Side-chain swaps in a minibinder against an HTH HARE-type domain

Target, an HTH HARE-type domain-containing protein from Mycoplasmatota: MTTKTMLDIAIATVSQDPSKEYSFYDIFDKVEEELKDSWVEKFVTPTTTYDKIRETKMGELHRLLTVDKRFEWVPAQNKWVARNI

Starting minibinder, 92 residues: SSGLSEEEMERYAAIALEGFLKVLKQPDWQKLSMDEAQKFLNKVMKKYKLTESEKQLIDFVMMMLFDREKRQGGKKSAEEFFNILVEFAAQQ

The predicted pose of the binder on its target:
Amino acid sequence: MTTKTMLDIAIATVSQDPSKEYSFYDIFDKVEEELKDSWVEKFVTPTTTYDKIRETKMGELHRLLTVDKRFEWVPAQNKWVARNI
Amino acid sequence: SSGLSEEEMERYAAIALEGFLKVLKQPDWQKLSMDEAQKFLNKVMKKYKLTESEKQLIDFVMMMLFDREKRQGGKKSAEEFFNILVEFAAQQ
């Protein structure tokens, strides 16, 4: 069984339509939709709320988008696009 | 290693805060999409000479502030927004 990572989901999202620009939230909403149950199970405790975990995951996604060359930031639009190759 | 000085962080926080406050002044701001909120930030950022990397960081900080405000609601101060930026920089 293959478990999707945040990176797998992000790449899949921006690759759906290579001509489309995706906002951070277009990508994060998909990541959250697929991984939320796992995050709740693994990281939420009586002292650590889901909202705090979610913010941490937003930071993780942002870092992945900025360091992985398969994503390109489009400054004029504040959006991300797939960079193939 | 830290890539941001305290002065740079303070500047970026101030720009993000200005954009964020413009969003909060809109009627029914809680119904705004992130794309709509980013339009206000873009207007704020045009006043400043920013690199692409600076725009990317400021945009992300504003988005986190806006998301937190939608989820928690309530009063925000400039001091609290600066503290959020410091926390974010410490995670980098």

The site on the target has an aromatic and hydrophobic middle, formed by Phe24, Tyr25, Met58, Gly59 and His62. To one side lie the charged helical residues Asp51, Arg54 and Glu55. To the other, strands and a loop present Trp73, Pro75, Asn78, Lys79 and Trp80. The binder lays its third helix across this surface, while its second helix reaches Tyr25, Asn78 and Lys79. Each mutant is made from the running best, initially the starting design, and compared with it. All structures and binding effects here are computed predictions and could be mistaken.

1. M64L with R71P is predicted to bind far worse. In the starting design, binder Met64 rests against target Glu55, and binder Arg71 pairs with target Asp51 while lying along Arg54. The mutant cannot be placed reliably on the target. Proline removes the charge and tends to break a helix, which makes it a suspect, but the effects of these swaps cannot be separated.

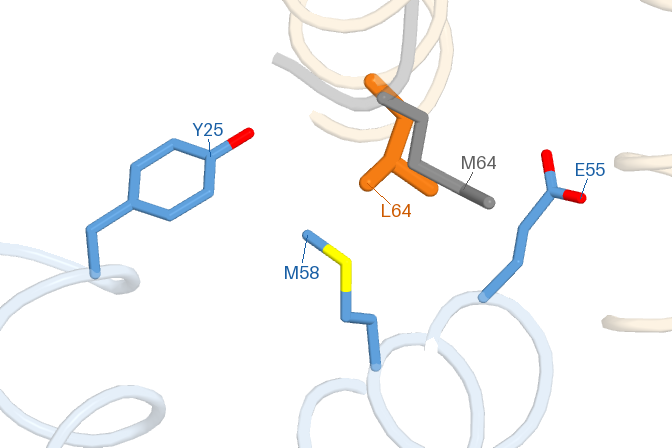
M64L near target Tyr25, Glu55 and Met58, with the old side chain in gray, the new one in orange and target residues in blue. These views use one predicted model apiece and draw its polar contacts as dashes; only those that persist from model to model count as bonds in the text.

2. D35A is predicted to bind worse. Binder Asp35, on the second helix, forms a salt bridge with target Lys79, which alanine has neither the reach nor the charge to keep. Elsewhere, binder Asp59 loses its hydrogen bond to target Asn78, and binder Glu87 pairs with target Lys52. The missing bridge to Lys79 is the likeliest cost.

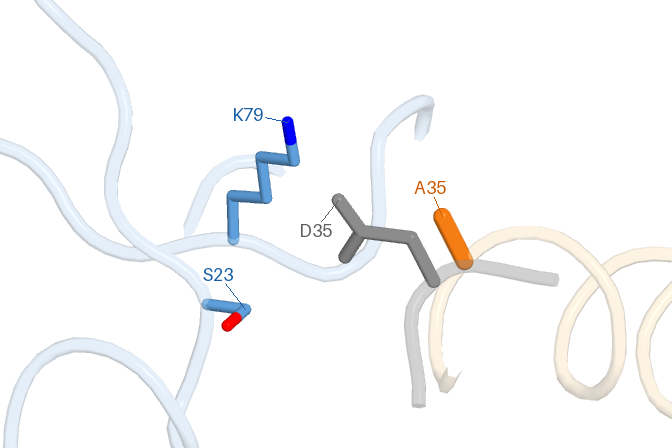
D35A beside target Ser23 and Lys79.

3. With R71K, predicted binding is worse, and the model no longer settles on a placement for the binder. Lysine keeps the positive charge, so charge alone seems insufficient. Arginine's longer reach and flat guanidinium group may be what let it pair with target Asp51 while lying against target Arg54, despite their like charges.

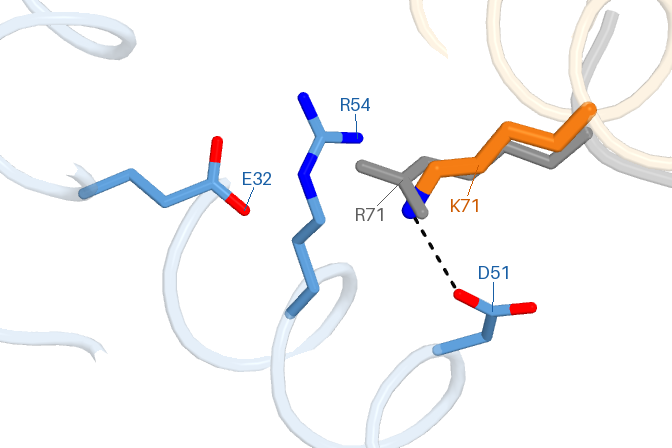
R71K with target Glu32, Asp51 and Arg54.

4. E52T leaves predicted binding about the same. Binder Glu52 touches target Pro75, whereas the shorter threonine meets Trp73, apparently a fair trade. The shifts at binder Asp59 and Glu87 seen with D35A recur here without a net penalty, which supports blaming that earlier loss on the Lys79 bridge. The starting design remains the running best.

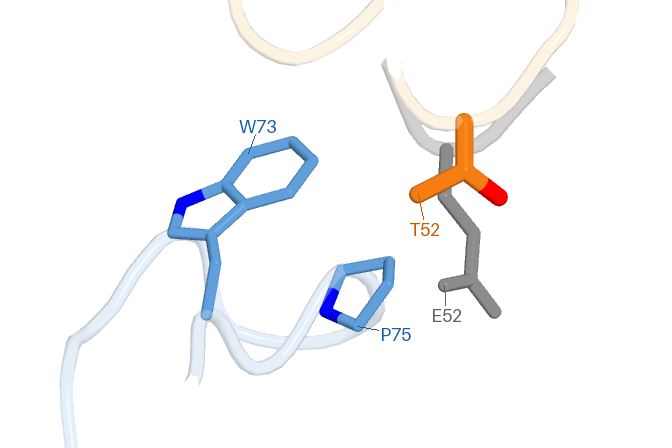
E52T next to target Trp73 and Pro75.

5. The D28N mutant is predicted to bind much as before. Position 28 lies in a binder loop, and neither aspartate nor asparagine makes lasting contact with the target. Removing a charge this far from the site seems to matter little, and the swap is not kept.

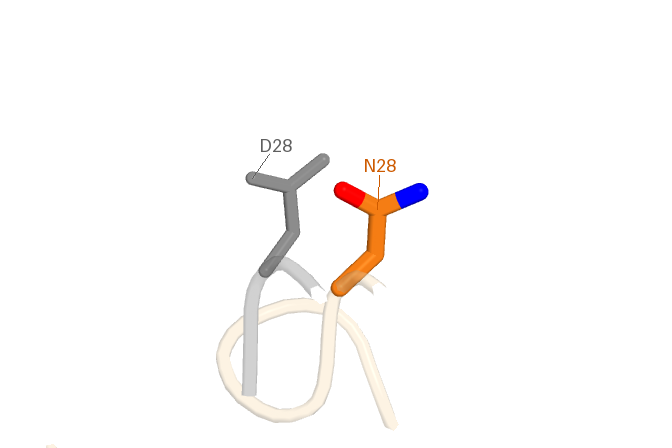
D28N, with no target residue near enough to draw.

6. D35E together with R71E is predicted to bind far worse, and no dependable complex emerges. Glutamate at binder position 35 keeps the charge that pairs with target Lys79 but lengthens the side chain. At 71 it reverses the charge facing target Asp51. Repulsion there is plausible, although the longer acid at 35 may contribute too.

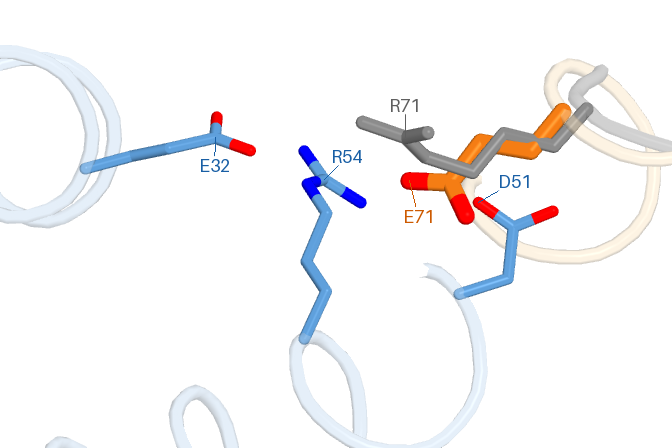
R71E, laid onto the earlier design's pose, with target Glu32, Asp51 and Arg54.

7. D67E is also predicted to bind worse. Binder Asp67 tucks against target Tyr25 and Met58 and forms a salt bridge with Arg54. Glutamate adds only a methylene, yet the binder's position becomes uncertain, so there are no trustworthy new contacts to read. The spot probably suits a short acid, with little room for extra length.

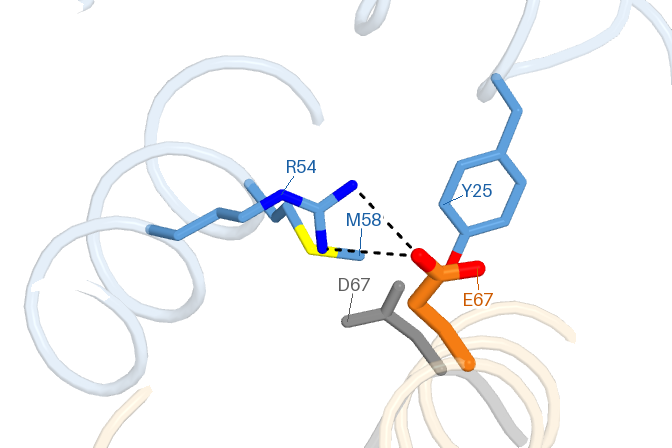
D67E among target Tyr25, Arg54 and Met58.

8. E52T combined with A89L is predicted to bind far better and becomes the running best. Binder Thr52 again leaves target Pro75 for Trp73, and binder Lys55 now joins it on that ring. Binder Asp67 gains a hydrogen bond to target Tyr25 as binder Met63 loses its backbone bond there, and binder Gln72 bonds to target Asp51. Position 89, in the fourth helix, stays clear of the target as either alanine or leucine. Since E52T alone was neutral, Leu89 probably matters, perhaps by firming up the binder's fold, but it is never tested without Thr52.

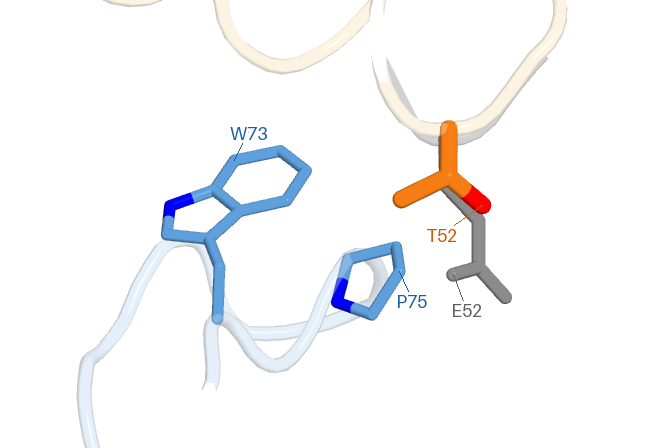
E52T with target Trp73 and Pro75.

9. For D59E with F60Y, the prediction is worse binding. Binder Glu59 keeps the aspartate's contacts with target Trp73 and Asn78. Binder Phe60 sits among target Phe24, Met58, Gly59 and His62; tyrosine hydrogen-bonds to the Gly59 backbone but gives up Met58. Binder Gln38 and Asn42 also let go of target Asn78. A hydroxyl may fit poorly in this largely nonpolar hollow, though either swap could be responsible.

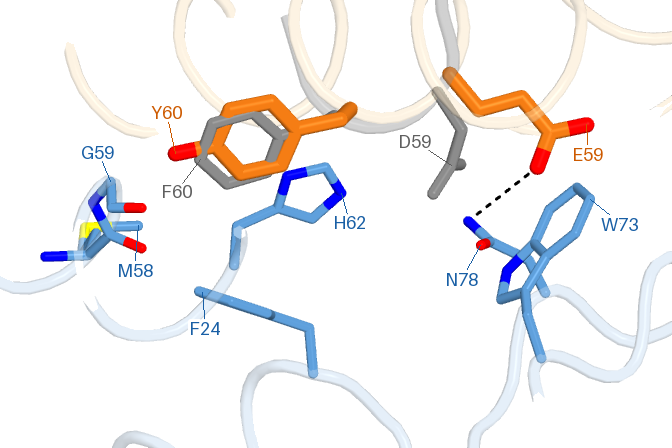
F60Y and D59E with target Phe24, Met58, Gly59, His62, Trp73 and Asn78.

10. N42W with F60W is predicted to bind worse as well. At binder position 42, tryptophan replaces a hydrogen bond to target Asn78 with broad contact across Trp73, Pro75 and Asn78. At 60 it retains target Phe24, Gly59 and His62 but, like tyrosine, loses Met58. Binder Asp59 and Met63 come away from target Trp73 and Phe24, respectively. The added bulk may prop the surfaces apart, but neither tryptophan can be singled out.

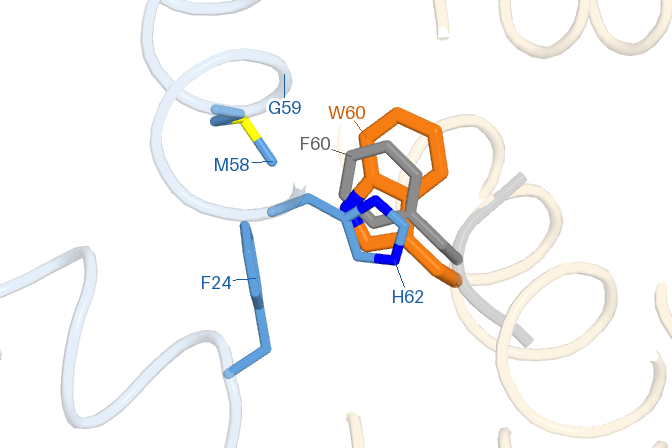
F60W against target Phe24, Met58, Gly59 and His62.

11. Q91E makes essentially no difference to predicted binding. Binder position 91, near the end of the fourth helix, has no persistent target contact before or after the swap. The added negative charge finds no partner, and the running best is unchanged.

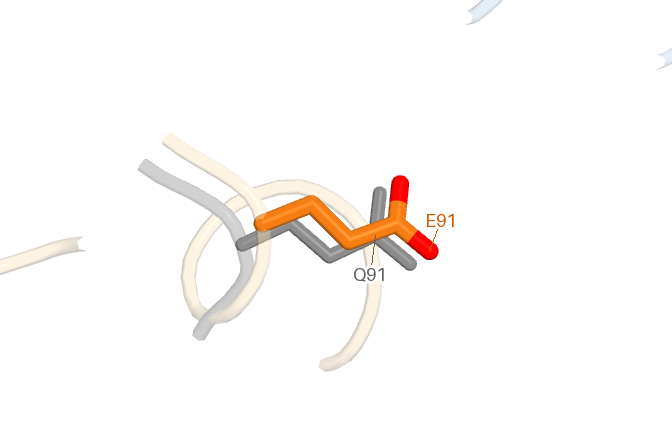
Q91E, with no target residue within drawing range.

12. E69M is predicted to bind better and is carried forward. Although binder position 69 belongs to the third helix, neither glutamate nor methionine engages the target, and binder Gln72 actually loses its hydrogen bond to target Asp51. The contacts do not explain the gain. Methionine favors helices and may improve packing within the binder.

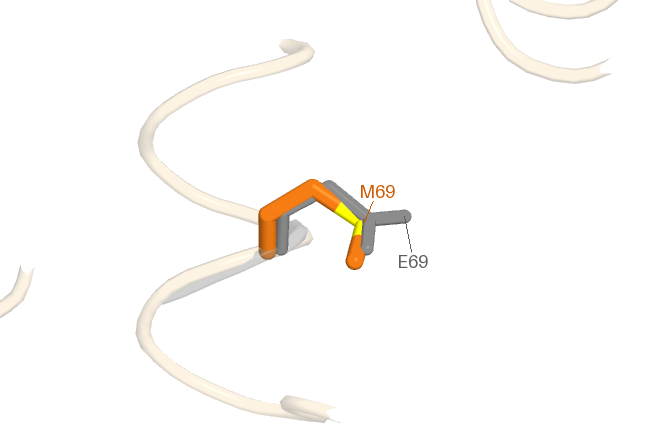
E69M, with no target residue close enough to show.

13. The N42H mutant is predicted to bind worse. Histidine still touches target Asn78 but lacks the hydrogen bond made by binder Asn42. Binder Gln38 bonds to Asn78 instead, while binder Asp59 loses its snug contact with target Trp73 and Asn78. As may be true of tryptophan here, a ring seems to crowd an edge that accommodates a small amide.

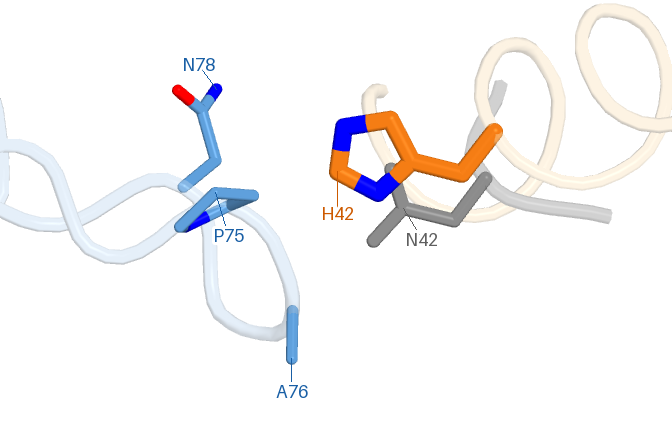
N42H near target Pro75, Ala76 and Asn78.

14. With K43E, predicted binding is about unchanged. Binder position 43 directly follows Asn42 on the second helix, but neither lysine nor glutamate holds any contact with the target. That probably explains why even a charge reversal is tolerated. Lys43 stays.

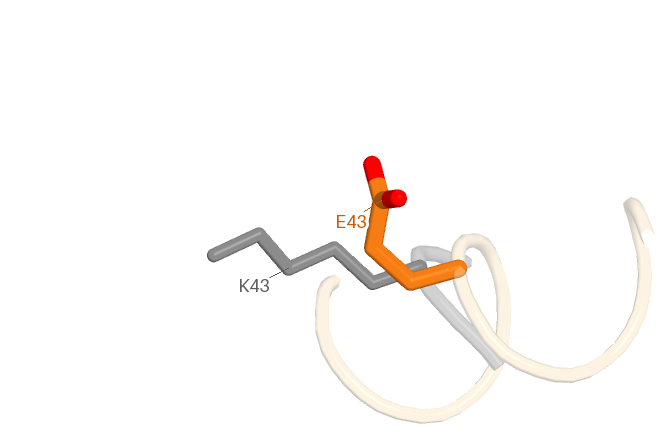
K43E, with no target residue near enough to include.

15. D59S is predicted to bind about as well as the running best and is not adopted. Binder Asp59 lies against target Trp73 and hydrogen-bonds to Asn78, while serine only grazes them. Binder Gln38 picks up a bond to Asn78, and binder Asn42 switches from Asn78 to the backbone of target Ala76. This polar network seems able to rearrange, so the trouble with N42H is probably more than a lost bond to Asn78.

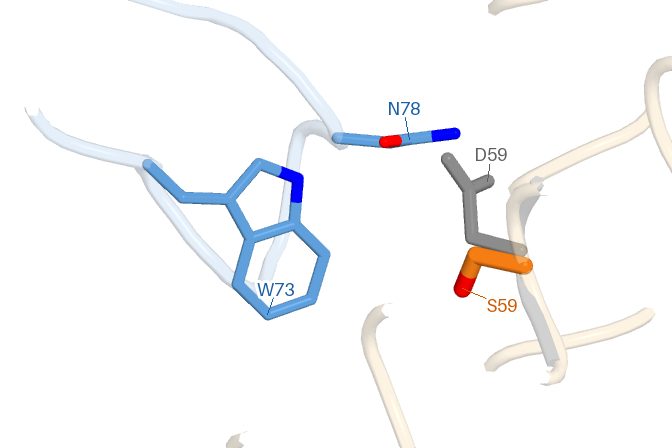
D59S beside target Trp73 and Asn78.

16. F60V is predicted to bind far worse. Of the target residues around binder Phe60, valine reaches only His62, abandoning Phe24, Met58 and Gly59. Binder Asp59 also detaches from target Trp73 and Asn78, and binder Met64 meeting target Met58 evidently does not compensate. Valine is hydrophobic, but probably too small to fill the hollow, and its branching suits a helix less well.

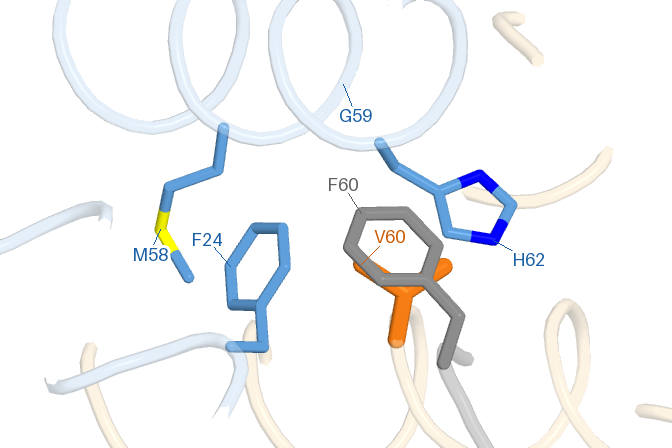
F60V with target Phe24, Met58, Gly59 and His62.

17. Predicted binding is far worse with R68H. Binder Arg68 forms a salt bridge with target Glu55; histidine, shorter and mostly neutral, manages only a hydrogen bond. Binder Asp67 also loses touch with target Met58, and contacts loosen as far away as target Trp73. Glu55 appears to call for a long, positively charged partner.

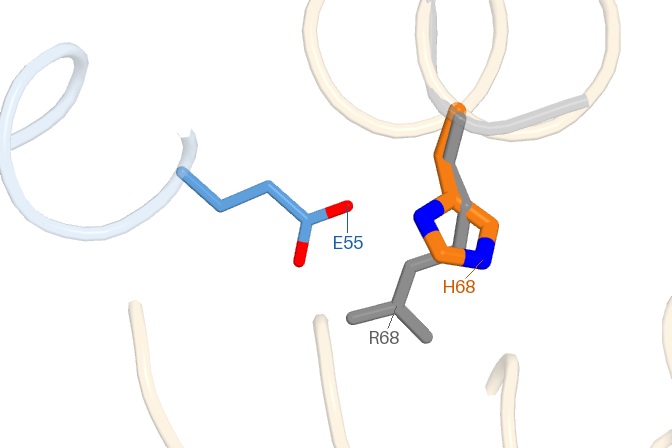
R68H facing target Glu55.

18. D67K is likewise predicted to bind far worse. Lysine still lies against target Tyr25 and Met58, but the aspartate's hydrogen bond to Tyr25 and salt bridge with Arg54 are gone, and a positive charge now sits near that arginine. Binder Phe60 and Met63 slip from target Met58 and Phe24, respectively, while binder Arg71 pairs with target Glu55. Taken with D67E, this suggests that both charge and length matter.

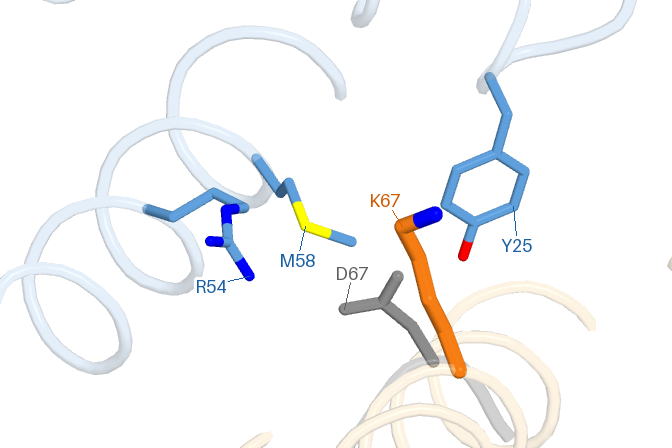
D67K with target Tyr25, Arg54 and Met58.

19. M62F is predicted to bind better and becomes the running best. Neither side chain at binder position 62 contacts the target directly. Nearby, however, binder Gln56 gains hydrogen bonds to target His62 and Thr66, and binder Met64 settles against target Met58. Phenylalanine may brace the third helix from within the binder, helping its interface residues seat more closely.

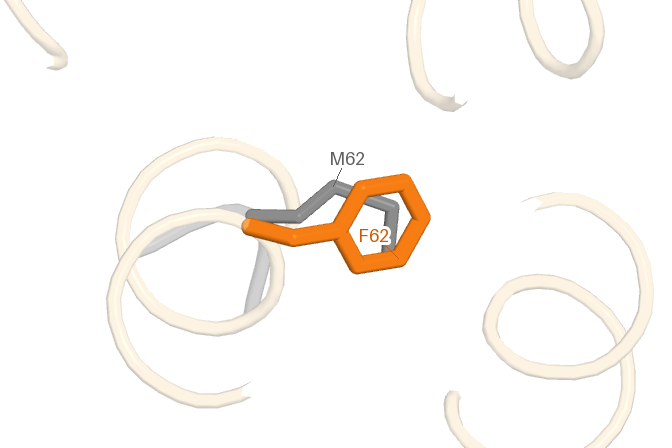
M62F, with no target residue close enough to draw.

The best design overall carries E52T, M62F, E69M and A89L. It is predicted to bind far better than the start, and its interface is modelled with confidence.

Final sequence: SSGLSEEEMERYAAIALEGFLKVLKQPDWQKLSMDEAQKFLNKVMKKYKLTTSEKQLIDFVFMMLFDRMKRQGGKKSAEEFFNILVEFLAQQ

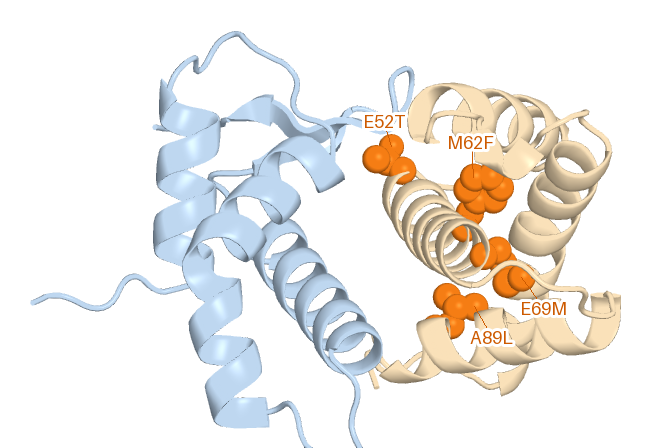
The final complex, with the target in pale blue, the binder in pale orange and the side chains that differ from the start as orange spheres.

For this target, the predictions favor a helix that places phenylalanine at binder position 60, among target Phe24, Met58, Gly59 and His62, with binder Met63 and Met64 covering the adjacent surface. They favor a short acid at 67 for target Tyr25 and Arg54, arginine at 68 for Glu55, and an acid at 35 for Lys79. Arginine is also preferred at 71, though in the final model it lies along target Arg54 without the original bridge to Asp51.

Around target Trp73 and Asn78, compact polar side chains are favored, with asparagine at binder position 42 and some freedom at 52 and 59. In the final model, binder Gln56 adds hydrogen bonds to target His62 and Thr66. Larger or more hydrophobic residues at binder positions 62, 69 and 89 accompany the predicted gains without touching the target, possibly by supporting the fold.

The predictions argue against shrinking Phe60, lengthening Asp67 or reversing its charge, replacing Arg68 or Arg71, removing the acid at 35, and putting a ring at 42. Tyrosine and tryptophan at 60 also look unpromising, though each is tried only alongside another swap.